The target is a DUF1902 domain-containing protein from Rhodopila globiformis, possibly a single domain of it. Its site spans a helix face, neighbouring strands and a short loop. The binder is a nanobody, numbered sequentially along its chain rather than by an antibody scheme. All structures and binding effects here were computed, and none is an experimental finding.

Target sequence: MERMMADQPLGHDKPGADDMGSLQVQAHWDAAAEVWWAESDDLPGLATEAPSFPELMTHIKSLAPTIIRENLGRRPDGLSVRVAGNASEETFKING

Starting nanobody, the first running best: EVQLVESGGGLVQAGGSLRLSCVASGITISGEALAWYRQPPGNERDWVATIFHDRTRYADSVKGRFTVSRDNAKNTLYLQMNSLEPEDTATYYCWDNYRQIWGQGTLVTVSS

Predicted starting complex, target first:
């Protein structure tokens, strides 16, 4: 199972049987700074913030394809990204 | 033009320490999400560490041994690497998240 790809990269704790499943991004509201910020074990280089959840989604949609393609060496097309936190969530599929 | 230039790589014995630098020009790093990645010879690029504001994150393989930091006066990102192991041998790259640019890389070789 976890050996579908010969030398799959090790992330933090999620082995990559990566197909069309959703990549997870955690969103956090920082009340002191009054911003939403994002991090992800599936997208380890992702770090961004915005004053609202819709703006946060705009930033993540802009960054995710590049992080997947250029930083992690994977094709982004067809992958879905789920962003969730503090009772907010949204999923988008990367177009290619 | 925006540019990131890494330096400080070299040959070091296992158990040793090394500090990498990434000097930025054309941007002010204090507002940027910056990261270190590494690419072992013949292998895929691996995330190492990220710094954004006062938040830092590390790959499990380097926690407790590596420290990412920045010096805003010098517009420079650092990676302090302690207790180096042969498995840390790689070309190390800095990355600016917002501008989606890479540095040119600096080679670290850890000998046993």
């Amino acid at each position: 199972m976890e050996r579908m790809m010969a030398d799959q990269p090790l992330g933090h704790d999620k082995p990559g049987a990566d197909d069309m499943g959703s990549l997870q991004v955690q969103a956090h509201w920082d009340a002191a700074a009054e911003v939403w910020w994002a991090e992800s074990d599936d997208l380890p280089g992702l770090a961004t913030e915005a004053p609202s959840f819709p703006e946060l989604m705009t930033h993540i949609k802009s960054l995710a394809p590049t992080i997947i393609r250029e930083n992690l060496g994977r094709r982004p097309d067809g992958l879905s990204v789920r962003v969730a936190g503090n009772a907010s969530e949204e999923t988008f599929k990367i177009n290619g | 033009e925006v540019q990131l230039v890494e330096s400080g790589g070299g040959l070091v014995q296992a158990g040793g320490s090394l500090r990498l630098s990434c000097v930025a020009s054309g941007i002010t790093i204090s507002g940027e999400a910056l990261a270190w990645y590494r690419q072992p010879p013949g292998n895929e690029r691996d995330w190492v560490a990220t710094i954004f504001h006062d938040r830092t994150r590390y790959a499990d393989s380097v926690k407790g041994r590596f420290t990412v930091s920045r010096d805003n006066a010098k517009n420079t990102l650092y990676l302090q690497m302690n207790s180096l192991e042969p498995e840390d041998t790689a070309t190390y790259y800095c990355w600016d998240n917002y501008r989606q640019i890479w540095g040119q890389g600096t080679l670290v070789t850890v000998s046993s």

The first candidate was F52P/R55K/Y58T, all in CDR2. F52 had lain against target A47, T48 and E49, R55 had touched target W37 and paired with E49, and Y58 had no steady contact. The variant's predicted grip loosened sharply. No reliable pose emerged, but losing a broad ring and a guanidinium together may have cost too much.

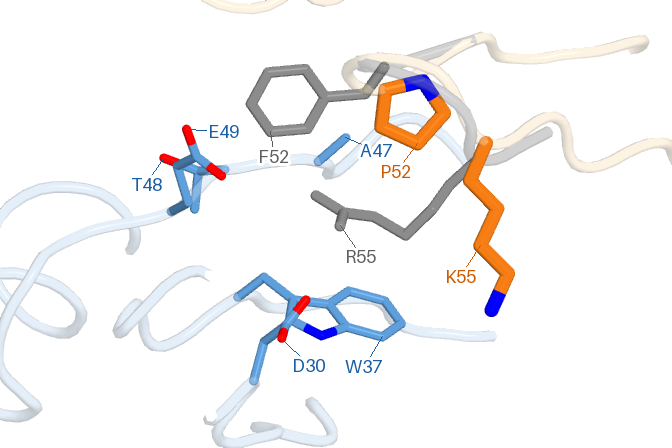
F52P and R55K, laid onto the earlier pose near target W37, A47 and E49, with old side chains gray, new ones orange and target residues blue. Here and below, any dashes link polar atoms that lie close in one sampled model; a bond that most other predictions lack is treated as absent in the text.

R55K/Q100L combined that lysine with a CDR3 mutation, where Q100 had hydrogen-bonded to target S62 and T66 and touched L63. The pair was a large predicted setback for binding. The pose was uncertain, though a leucine side chain cannot make glutamine's hydrogen bonds.

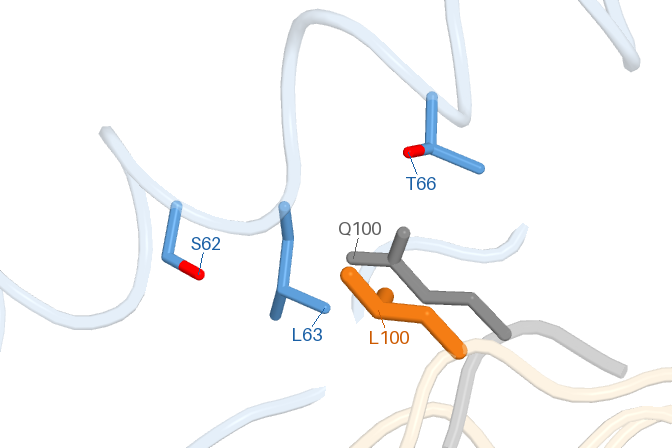
Q100L beside target S62, L63 and T66.

N97Y/Q100S changed Q100 along with N97, which had bonded to the backbone of target G45 and A47 and touched L63. Compared with the running best, it produced far looser predicted binding. No dependable pose formed; tyrosine may have been too large, or serine too short.

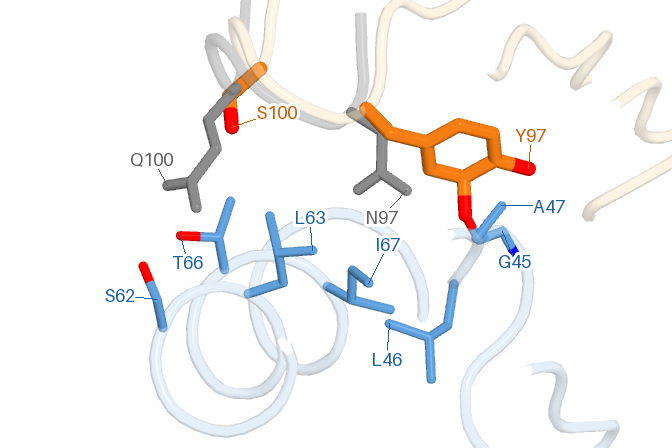
N97Y and Q100S near target G45, A47, L63 and T66.

In A33S/Y58H, only the CDR1 alanine had a steady partner, target A47. The modelled grip loosened. Placement was unclear, and a hydroxyl at a nonpolar contact was just one possible cause.

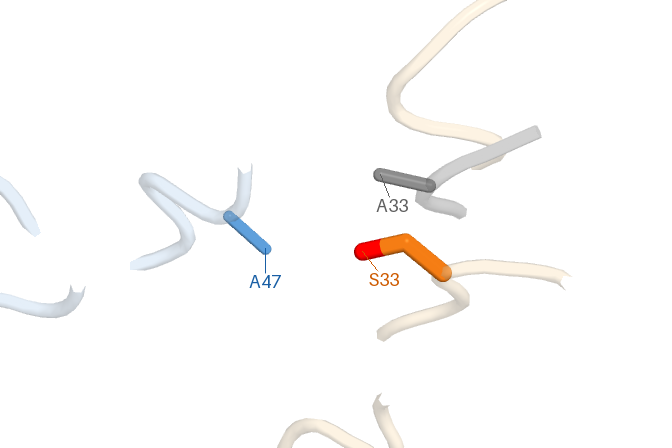
A33S beside target A47.

A59P/N97Y changed a CDR2 residue with no steady contact and again replaced the asparagine by the target loop. This was a predicted setback. The pose was again unresolved, and the recurring tyrosine was a suspect, although proline could have strained the backbone.

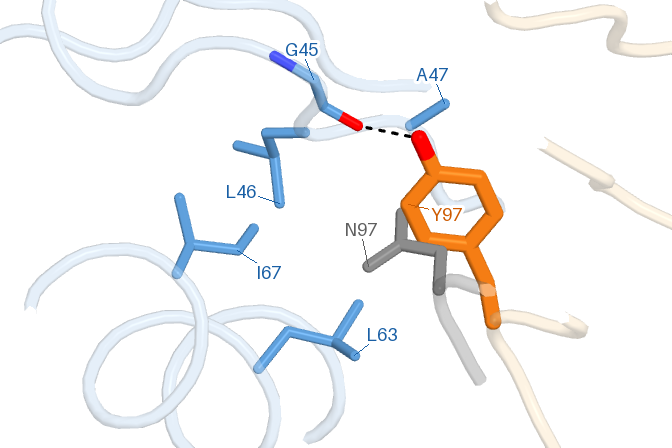
N97Y near target G45, A47 and L63.

F52L/R55L/Y58K replaced both CDR2 residues over target W37 and A47 to E49, plus the outlying Y58. It produced much looser computed binding. There was no trustworthy pose, but leucine could not have kept R55's salt bridge.

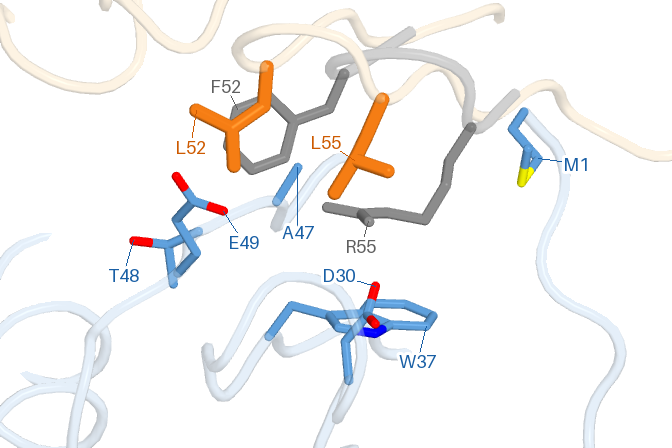
F52L and R55L near target W37, A47 and E49.

R55Y/R57G/Y58W changed R55, Y58 and also R57, which had formed salt bridges with target E39 and D41. The predicted grip loosened greatly. The binder found no convincing position, plausibly because two positive charges had vanished from opposite an acidic surface.

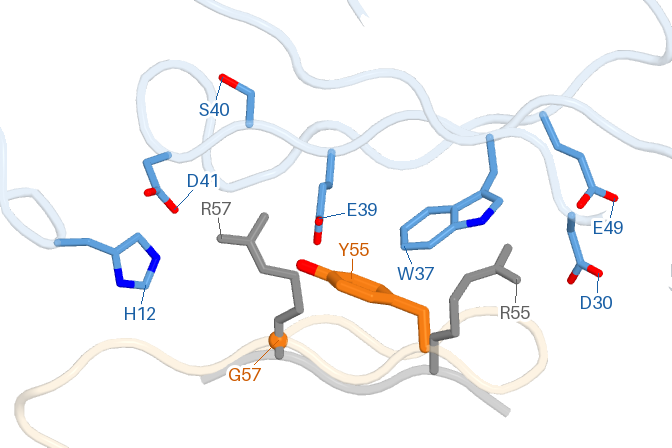
R55Y and R57G, laid onto the earlier pose near target W37, E39, D41 and E49.

R57Q/Y98E replaced the arginine facing target E39 and D41 and a CDR3 tyrosine with no steady contact. The pair was a predicted improvement and became the running best. The pose shifted: Q57 bonded to the backbone of target G45 and L46, E98 bonded to T48, and binder Q100 let go of T66. The new hydrogen bonds may have outweighed the lost salt bridges, but neither mutation was tested alone.

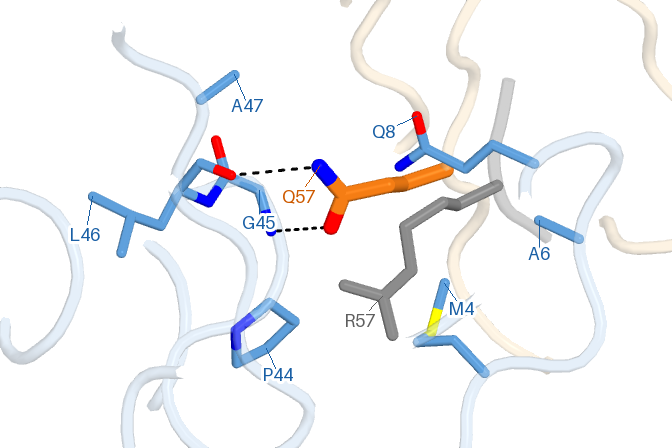
R57Q near target P44, G45 and L46.

F52R/R55F/N97D altered residues that had touched the target's A47 to E49 stretch, W37 and the G45 backbone, respectively. Against the new running best, it produced far looser predicted binding. No firm pose resulted; burying new charges at binder positions 52 and 97 may have been costly.

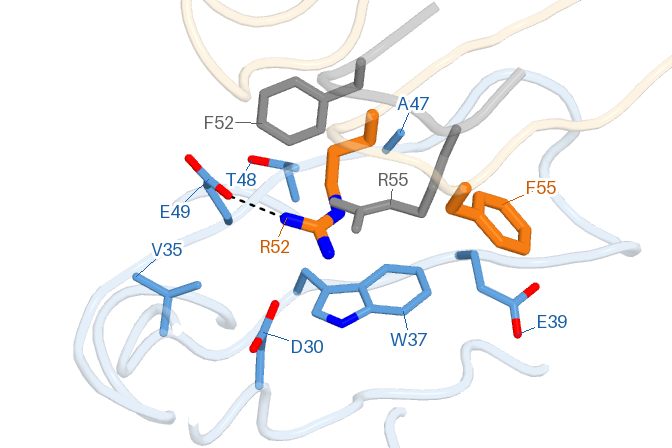
F52R and R55F near target W37, A47 and E49.

H53R changed a single CDR2 residue, which had hydrogen-bonded to target E49. The predicted grip tightened greatly, and the mutation was kept. R53 formed salt bridges with target D30 and E49 and rested against W37, while binder R55 paired with E39. Arginine's reach and steady positive charge probably suited these carboxylates better than histidine.

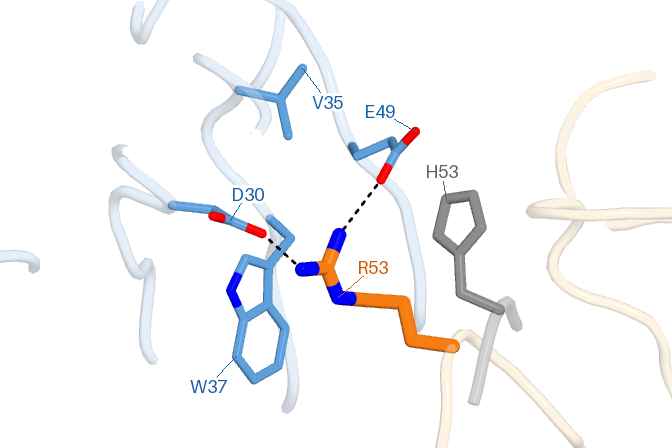
H53R among target D30, W37 and E49.

R53N/N97F replaced that arginine, partner of target D30 and E49, and the asparagine bonded to G45 and A47. It was a major predicted setback. The pose could not be trusted, but the mutations removed a useful charge and put another ring at binder position 97.

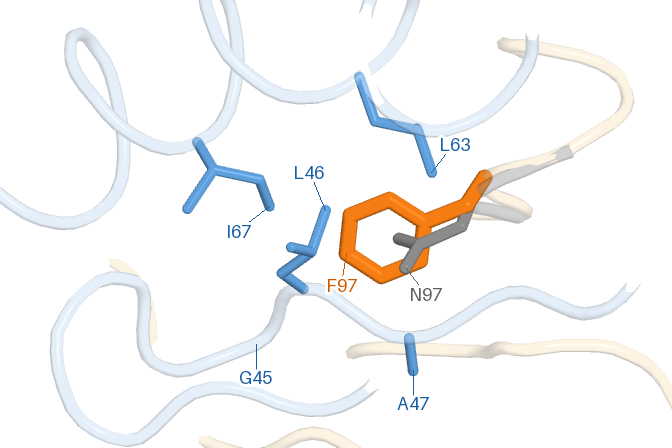
N97F, laid onto the earlier pose near target G45, A47 and L63.

F52Y/R55K/W95Y came next. F52 had covered target W37 and A47 to E49, R55 had touched W37 and paired with E39, and W95 in CDR3 had grazed T66. The combination produced much looser modelled binding. Y52 gained a hydrogen bond to target E49 but left T48, K55 lost the salt bridge, and Y95 had no steady partner. Even conservative swaps apparently disturbed the fit.

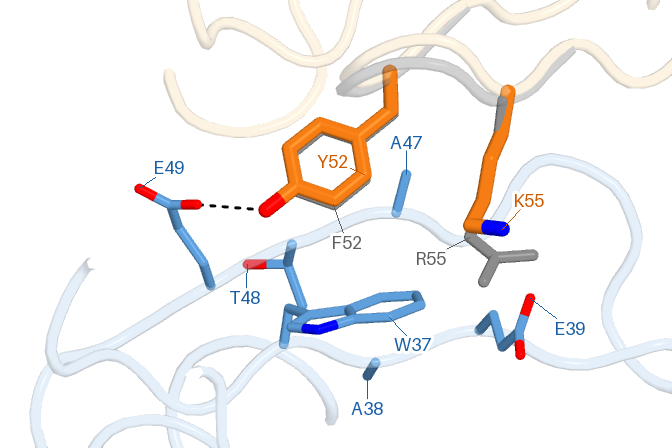
F52Y and R55K near target W37, E39 and E49.

F52M/R53K/Q57R changed the two residues over target W37 and E49, and the glutamine bonded to the S40 and G45 backbone. The predicted grip loosened. In a shifted pose, R57 regained target E39 and D41, but M52 and K53 both left W37, and K53 kept only E49. Restored salt bridges seemingly did not repay these losses.

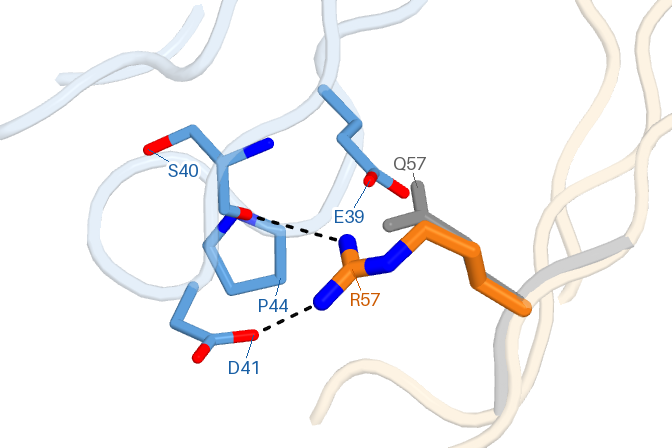
Q57R near target E39, S40 and D41, with the old binder laid onto the new pose.

In S30E/F52L/N97L, the CDR1 serine had no steady contact, F52 had covered target W37 and A47 to E49, and N97 had bonded to the loop backbone. The set was a predicted improvement and was carried forward. E30 stayed free, L52 held target A47 to E49, L97 met A47, and binder T50 gained a bond to G45, while R53 lost D30 and W37. Closer seating on the loop may have helped. Neither F52's ring nor N97's hydrogen bonds had been essential, suggesting that F52L was not the main problem in F52L/R55L/Y58K.

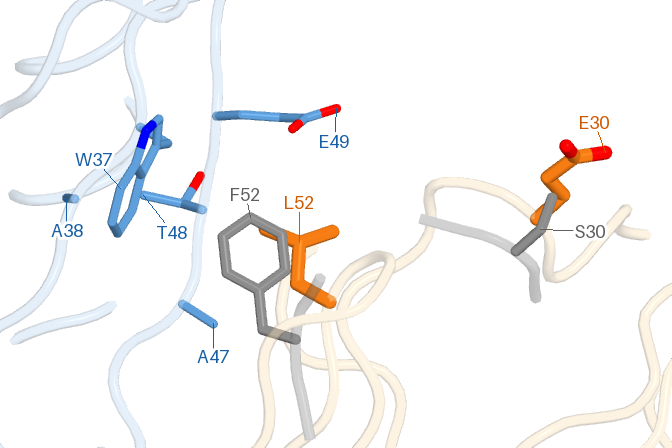
F52L and S30E, with target W37, A47, T48 and E49.

L52K/W95M/E98R replaced the leucine on target A47 to E49, the tryptophan on T66, and the glutamate touching T48 and H59. It produced far looser predicted binding. The binder adopted a different pose, with K52 at target E39 and D41, M95 on A47 and R98 on W37. The new charges may have drawn it out of register.

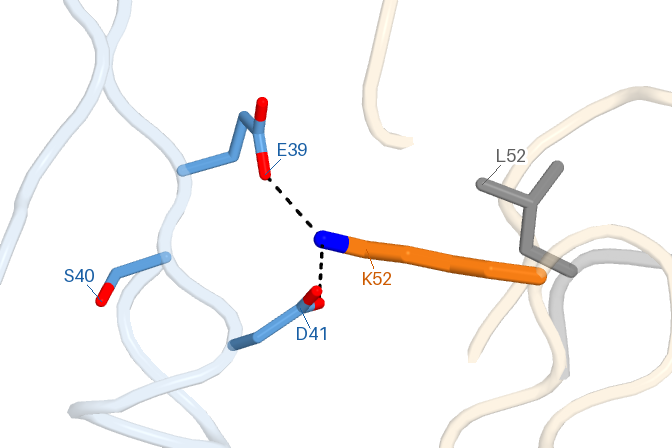
L52K near target E39 and D41, with the old binder laid onto the new pose.

G31W/L97S changed a CDR1 glycine that had brushed target E49 and the leucine on A47. The modelled grip tightened, making this the running best. W31 had no steady contact and S97 only grazed target L63, but binder W95 and Q100 settled onto L63, and Q100 gained a bond to S62. Binder E98 lost its bond to T48. The small serine may have made room for its neighbours, though a contribution from W31 could not be excluded.

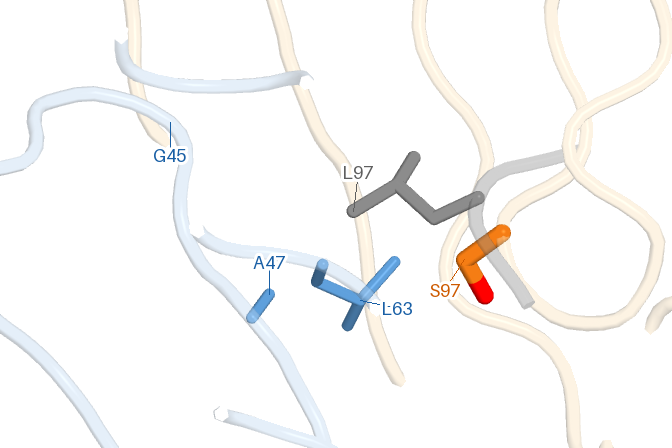
L97S near target G45, A47 and L63.

A33L enlarged the CDR1 residue resting on target A47. Introduced alone, it was a large predicted setback. L33 reached target L63 as well as A47, while binder Q100 lost L63, so the extra bulk probably crowded a snug junction.

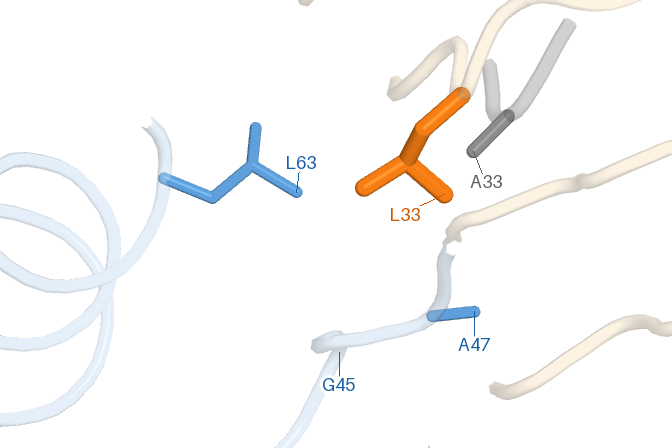
A33L near target G45, A47 and L63.

The best design overall carried S30E/G31W/F52L/H53R/R57Q/N97S/Y98E. It had a confidently modelled interface and was predicted to bind far better than the start.

Final sequence: EVQLVESGGGLVQAGGSLRLSCVASGITIEWEALAWYRQPPGNERDWVATILRDRTQYADSVKGRFTVSRDNAKNTLYLQMNSLEPEDTATYYCWDSERQIWGQGTLVTVSS

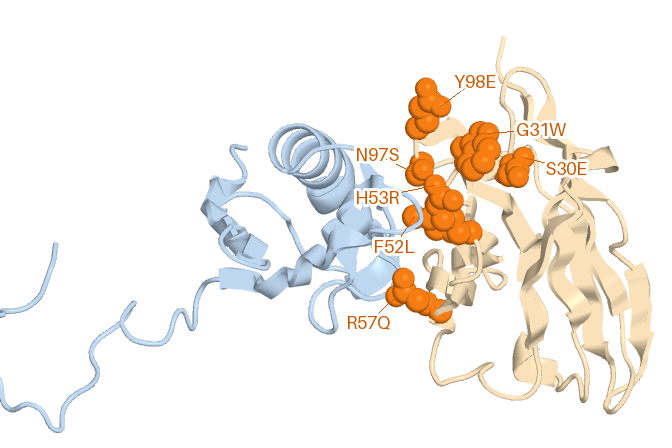
The final complex, with the target pale blue, the binder pale orange and the mutated side chains as orange spheres.

The predictions favored arginines at binder positions 53 and 55, facing target E49 and W37. H53R was the only gain isolated to one mutation; every R55 replacement fared worse, though always alongside other mutations. Over the target loop and adjoining strand, they favored a small A33, a nonpolar L52, and neutral hydrogen-bonding side chains at 50 and 57. Binder W95 and Q100 held the helix at L63 and T66, while framework Y37, R45, W47 and W102 covered target E70 and N71. They argued against bulk at binder position 33 and, less directly, against aromatic rings at 97, positive charge at 52, and replacing W95 or Q100.